The starting design is a nanobody of 126 residues, modelled against MraZ, a transcriptional repressor from Metamycoplasmataceae. The structures and outcomes described here all come from computation, and none has been measured in a lab.

The target sequence: MFIGQFERSIDSKNRVVLPPSFKNDLGNIFYLTISSGKKLEIRNVQEFENFVDKIDQNNQLDPNIQKYKRFILARTIKVETDKLGRFLIPENFLKAIAIKKTISFVGMGRIIEIWASENLEMQLDELENDSTIDDLAAEMLKKGYKL

The starting nanobody: QVQLVESGGGLVQPGGSLRLSCAASGSLFRLSIMGWYRQAPGKQRELVAHINIDGSTNYADSVKGRFTISRDNAKNTVYLQMNSLKPEDTAVYYCNELVLVPDPDSADGILVPLSWGQGTQVTVSS

Structure prediction before any mutation:
Amino acid sequence: MFIGQFERSIDSKNRVVLPPSFKNDLGNIFYLTISSGKKLEIRNVQEFENFVDKIDQNNQLDPNIQKYKRFILARTIKVETDKLGRFLIPENFLKAIAIKKTISFVGMGRIIEIWASENLEMQLDELENDSTIDDLAAEMLKKGYKL
Amino acid sequence: QVQLVESGGGLVQPGGSLRLSCAASGSLFRLSIMGWYRQAPGKQRELVAHINIDGSTNYADSVKGRFTISRDNAKNTVYLQMNSLKPEDTAVYYCNELVLVPDPDSADGILVPLSWGQGTQVTVSS
């Protein structure tokens, strides 16, 4: 279970240190995917298999399933950490999240998100400054979400 | 873990063709980058071709246009079709699962093998 927020620098060789608290559940080998919303997603090997298996349960001739699989699989790489616990983020992945200086790892339970740190900060500030999270929670409860 | 078994090597005349096969065990084959290395006598192992998760392919310059890598996820098998074979293609060919690792000399990283098969010998001679 991945929880918490951790800011990290990216060095001149596009390497970043994996937060130590994520190491045991993630392992040394994992999948890095460009997601929508200018973020990356990290899944361990089993979680990535589960993710793709769910997509594969649909009709594979459905054009929407084909588009979604292409969006995921063409934008995914399998990576391994080095002996210092660093992994590579390819340059096109960094561009996809509009990287500036640092990234932030965010534990999301089953997956980890990677954001450009400034973009994450803006997202969180927006939610706090106008009571947006309370309004969101109220609307979700009206729609039957469990909170 | 993926276990790998190569087959399809043999003796062939220059200009001939061979198709190498690599049978993989494990449910994760379809989510793996697969590749072929070769090792000629007295030389270091070199990456010949690889095929990504999405099916896109890359080739070493020495084999581009002559070799084709492909995969069959239903059979958990990766293939190397080798056409227009030359004596310099003589080597032991190894199937591999590949991962992207940091490279101390480059920001692009490098694909490296996680595992090796026993290899299959290809000999091209008249």

Residues are numbered sequentially along each chain, without an antibody numbering scheme. The nanobody's first binding loop, CDR1, lies against a target helix, where its Arg30 forms salt bridges with the target's Asp53 and Asp56 and its Leu31 packs among the target's Tyr31, Phe48, Glu49 and Val52. CDR2 touches the target's Tyr31, Leu73 and Ala74. The long CDR3 runs along the target strand carrying Lys78 and Glu80, then reaches the target's Lys13 and Asn14. Each mutant is compared with the working design, the best one so far.

What do I53L in CDR2 and L111W in CDR3 do together? Computed binding goes up. The binder's Ile53 packs on the target's Tyr31, whereas leucine, branching farther from the backbone, reaches Phe48, Leu73 and Thr76. Trp111 meets the target's Ile77, where Leu111 has no steady contact, although the binder's Leu100 loses touch with the target's Val79. Either edit could supply the gain, and both enter the working design.

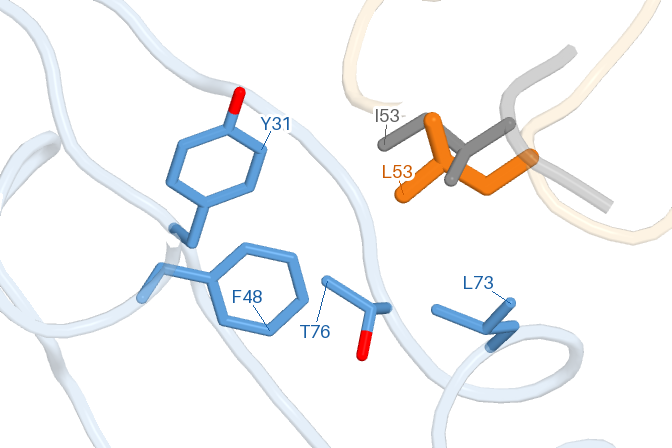
I53L beside the target's Tyr31, Phe48, Leu73 and Thr76, with the old side chain gray, the new one orange and target residues blue. Here and below, any dashes link polar atoms that lie close in one sampled model; the description keeps to bonds found in a majority of the models.

How does the design respond to L31A in CDR1 and D103S in CDR3? The pair is predicted to be harmful. Ala31 keeps the backbone hydrogen bond to the target's Tyr31 and still touches Phe48, but cannot reach Glu49 or Val52 as leucine does. Binder position 103 only grazes the target's Lys13 either way. Lost packing on the helix is the likelier cause, though the edits are not tested separately.

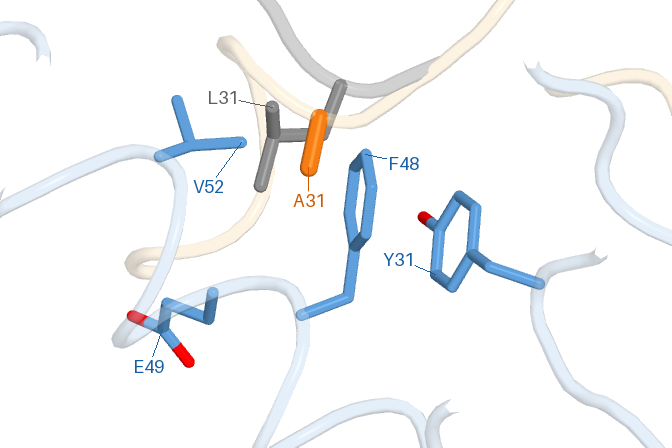
L31A with the target's Tyr31, Phe48, Glu49 and Val52.

What about I33L in CDR1 with L98A in CDR3? Computed binding goes down sharply, and the mutant cannot be placed reliably on the target. In the working design, Ile33 just brushes the target's Ile77 and Lys78, and Leu98 makes no lasting contact. Such slim contacts do not explain the loss, though either residue might help shape the binder's loops.

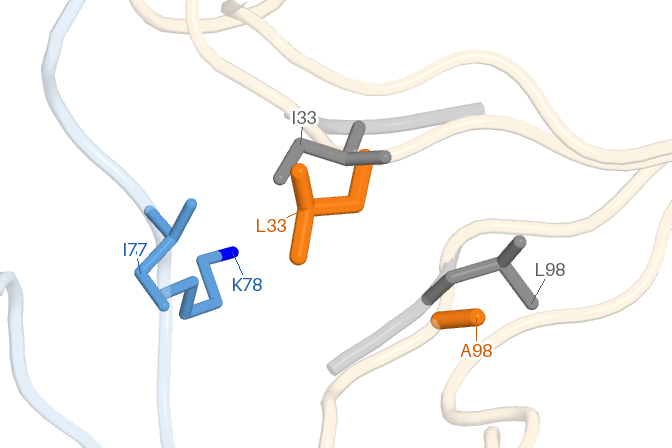
I33L and L98A near the target's Ile77 and Lys78.

What happens with two aromatic edits, L31W in CDR1 and L100F in CDR3? They are predicted to be very harmful, leaving no trustworthy model of the complex. The binder's Leu31 normally sits against the target helix, while its Leu100 packs on the target's Leu88 and makes backbone hydrogen bonds with Lys78 and Glu80. A bulky ring may crowd either site, but this mutant cannot say which.

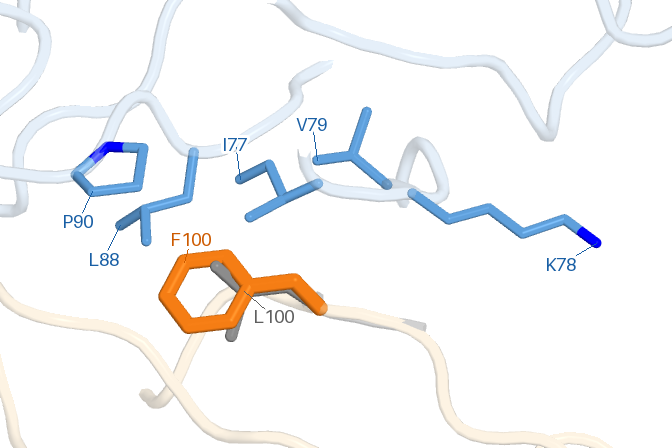
L100F among the target's Ile77, Lys78, Val79, Leu88 and Pro90.

Does D54N, which swaps an acid for an amide in CDR2, change anything? Computed binding goes down. Asp54 packs on the target's Leu73 and Ala74, while Asn54 keeps only Ala74. Elsewhere, the binder's Leu114 picks up the target's Ile29. The two side chains are nearly the same size, so charge may matter, although no salt bridge is seen to support that idea.

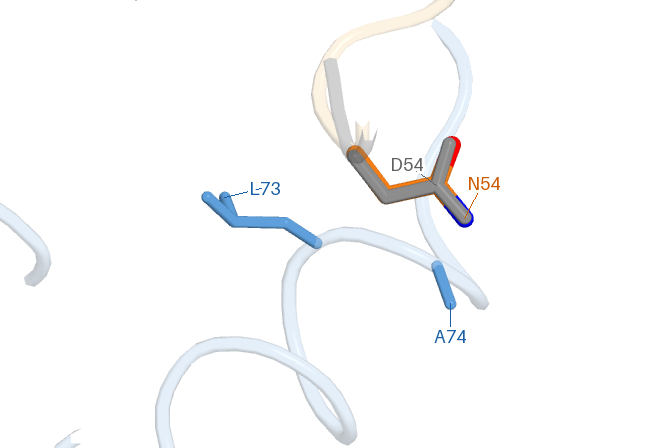
D54N next to the target's Leu73 and Ala74.

How do the CDR3 edits L98V and A107P fare? Computed binding goes down a long way, and the binder's placement becomes uncertain. Leu98 has no regular partner on the target, but Ala107 packs on the target's Lys13 and Asn14 and makes a backbone hydrogen bond to Asn14. Proline restricts the backbone and lacks an amide hydrogen, so it could disrupt that arrangement, though the pairing leaves the cause open.

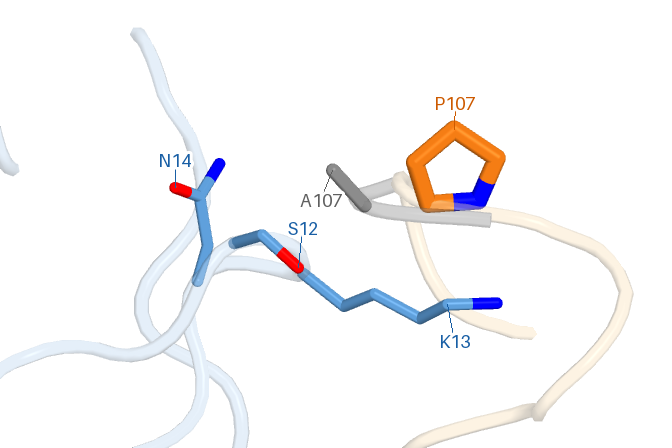
A107P by the target's Ser12, Lys13 and Asn14.

And L100F combined with P104V, also in CDR3? This is predicted to be strongly harmful, with no dependable binding arrangement. Pro104 hardly touches the target's Lys13 and Arg15, whereas Leu100 pairs with the target strand and rests on Leu88. Both mutants containing Phe100 lose heavily, which suggests that the ring fits poorly, although each carries another edit too.

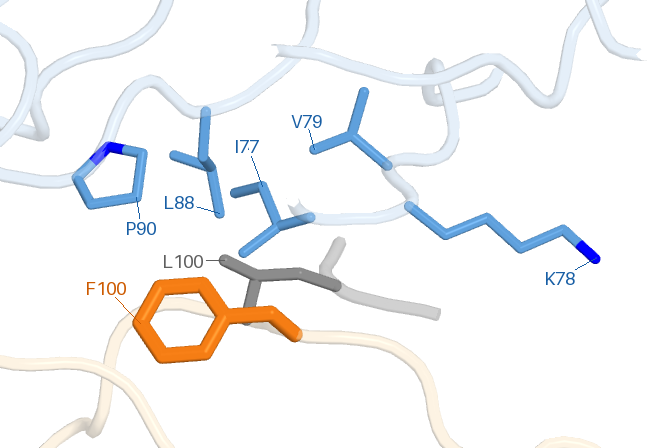
L100F with the target's Ile77, Lys78, Val79, Leu88 and Pro90.

What does V101S do in the middle of CDR3? It is predicted to be helpful. Val101 simply packs on the target's Glu80, while serine keeps that contact and adds a hydrogen bond. A small hydroxyl is a natural partner for a carboxylate, which probably explains the gain. The binder's Leu114 also contacts the target's Ile29. Ser101 joins the working design.

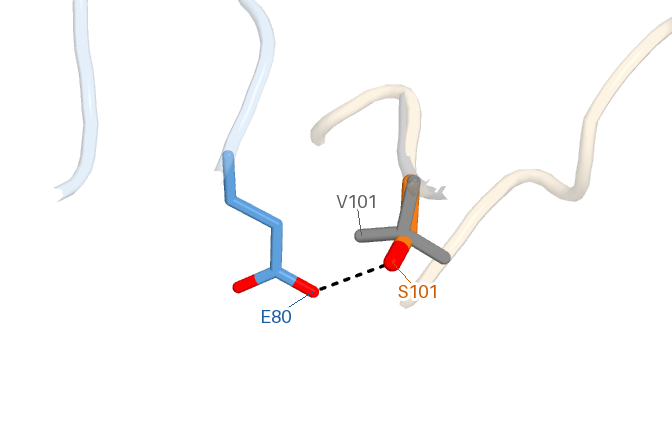
V101S beside the target's Glu80.

Where do L100V and A107Y take this CDR3? Computed binding goes down. Val100 keeps the backbone pairing and the contact with the target's Leu88, and adds Ile77 and Val79. The binder's Pro102 and Ile110 gain contacts too. Tyr107, however, loses alanine's hold on the target's Lys13 and Asn14, including the hydrogen bond. That loss may outweigh the extra packing, but neither edit is isolated.

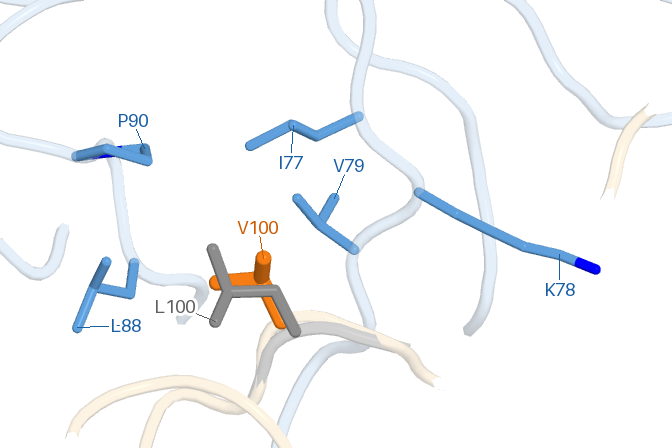
L100V among the target's Ile77, Lys78, Val79, Leu88 and Pro90.

What follows from W111F, a smaller ring in CDR3? Computed binding goes down steeply. Trp111 has no steady target contact in the current working design, while Phe111 packs on the target's Ile77. Other contacts shift as well: the binder's Leu100 and Pro102 find additional partners, but Ser101 loses the target's Glu80 and Pro102 loses Arg15. Tryptophan may therefore act indirectly, by supporting the loop's shape.

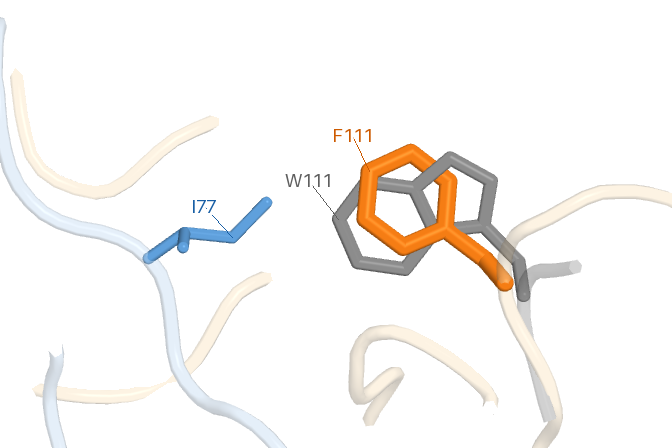
W111F near the target's Ile77.

How does a charge in CDR3, from P102E, play out? It is predicted to be harmful. Pro102 packs on the target's Arg15, Asp82 and Phe87. Glutamate forms a salt bridge with Arg15, but gives up Phe87 and sits close to the negatively charged Asp82. Repulsion, lost packing and a looser backbone could all offset the new bridge.

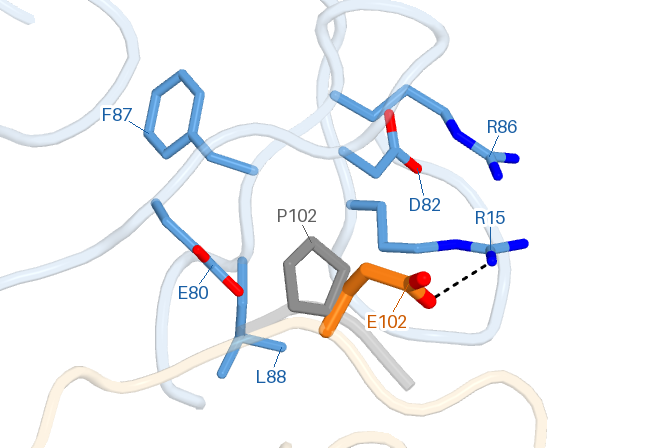
P102E with the target's Arg15, Asp82 and Phe87.

What is the effect of shortening a CDR2 side chain with L53V? Computed binding goes down. Leu53 now packs on the target's Tyr31, Phe48 and Thr76, and valine holds on to none of them. Despite some new packing elsewhere, CDR1 loosens: the binder's Arg30 loses its bridge to the target's Asp53, and its Leu31 loses Glu49 and the hydrogen bond to Tyr31. Leucine's reach appears to help seat both loops.

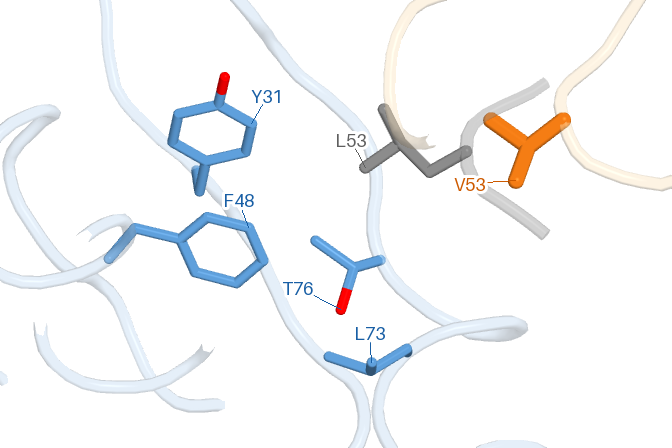
L53V with the target's Tyr31, Phe48, Leu73 and Thr76.

What does P104R bring to CDR3? It is predicted to be harmless, with no clear gain either. Arginine, like proline, only skims the target's Lys13 and Arg15, while the binder's Asp105 adds a backbone hydrogen bond to Lys13. The position seems peripheral enough to accept a very different side chain. The working design keeps Pro104.

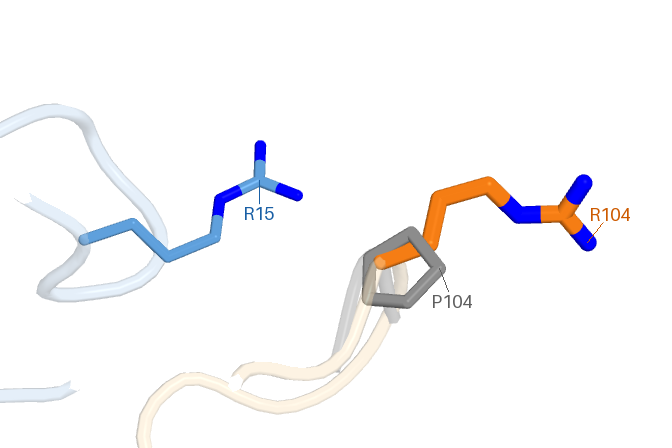
P104R near the target's Arg15.

What comes of changing two CDR3 neighbours, with S101V and P102A? Computed binding goes down substantially. Val101 forfeits serine's hydrogen bond and scarcely meets the target's Glu80. Ala102 keeps the target's Arg15 and touches Leu88, but loses Asp82 and Phe87. Undoing the earlier serine edit probably accounts for some of the drop, and removing the proline ring may add to it.

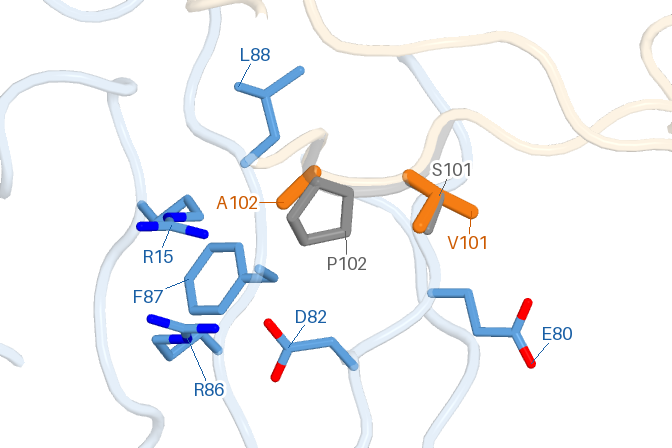
S101V and P102A with the target's Arg15, Glu80, Asp82, Phe87 and Leu88.

Is lysine equivalent to arginine in the CDR1 edit R30K? The swap is predicted to be harmful. Both residues form salt bridges with the target's Asp53 and Asp56, so the contacts alone do not explain the difference. Arginine's broad guanidinium group may span the two acids with better geometry.

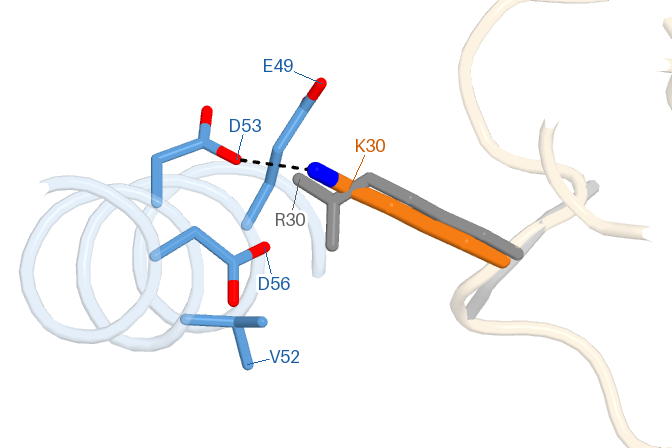
R30K facing the target's Asp53 and Asp56.

How does the mutant with I33W in CDR1 and D54L in CDR2 compare? Computed binding goes down. Trp33 lacks even isoleucine's faint contact with the target's Ile77 and Lys78. Leu54 packs on the target's Leu73 and Ala74 just as aspartate does, while the binder's Leu53 loses the target's Thr76. The extra hydrophobic bulk finds no new partner, and either edit could be responsible.

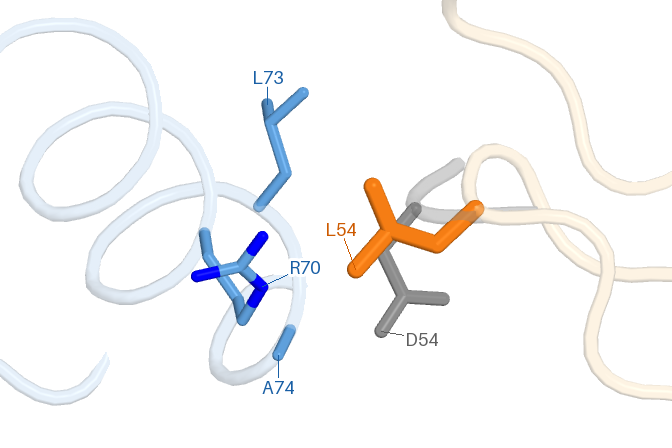
D54L beside the target's Arg70, Leu73 and Ala74.

What about L28N in CDR1 together with L98V in CDR3? The pair is predicted to be helpful, and both edits are carried forward. Asn28 packs on the target's Glu49 as leucine does, and Val98 loses leucine's marginal contact with Lys78. These contacts offer no clear explanation, though a polar amide may suit the acidic surface better. Since Val98 is accommodated here, Pro107 looks the likelier cause of the earlier loss with L98V and A107P.

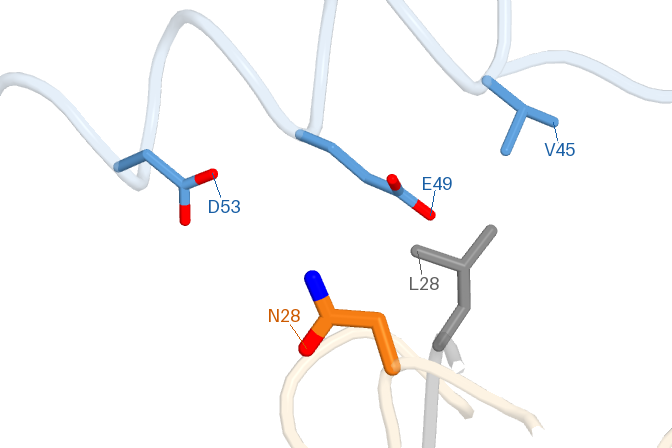
L28N with the target's Val45, Glu49 and Asp53.

That mutant is the best design overall. It carries L28N, I53L, L98V, V101S and L111W, has a confidently modelled interface, and is predicted to bind far better than the starting nanobody.

The final sequence: QVQLVESGGGLVQPGGSLRLSCAASGSNFRLSIMGWYRQAPGKQRELVAHINLDGSTNYADSVKGRFTISRDNAKNTVYLQMNSLKPEDTAVYYCNEVVLSPDPDSADGIWVPLSWGQGTQVTVSS

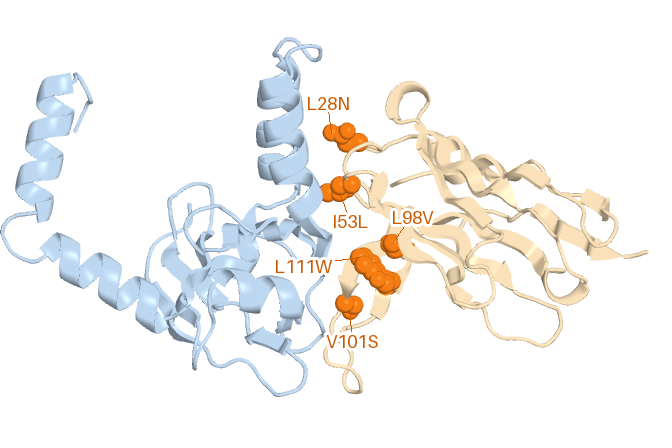
The final complex, with the target pale blue, the binder pale orange and the side chains that differ from the start as orange spheres.

On the helical side of this target, the predictions favor arginine at binder position 30, facing the target's Asp53 and Asp56, and medium-sized hydrophobic side chains at binder positions 31 and 53. Leucine serves at both, covering the target's Tyr31, Phe48, Val52, Leu73 and Thr76 between them. Aspartate is preferred at binder position 54, and asparagine is accommodated at 28.

Along the strand, they favor a CDR3 that pairs its backbone with the target's Lys78 and Glu80 through Leu100, with the binder's Glu97 bridging to Lys78. Binder position 101 benefits from a small hydrogen bond donor for Glu80, and proline at 102 suits the surface formed by the target's Arg15, Asp82 and Phe87. Alanine at binder position 107 keeps the hydrogen bond to the target's Asn14, and tryptophan at 111 seems to support the loop.

The clearest binder edits to avoid, by these predictions, are lysine at 30, valine at 53, asparagine at 54, glutamate at 102 and phenylalanine at 111. Phenylalanine at 100, proline or tyrosine at 107, and alanine or tryptophan at 31 are also suspect, though they appear only in paired edits. Extra contacts are not enough on their own, since several mutants gain some and still lose computed binding.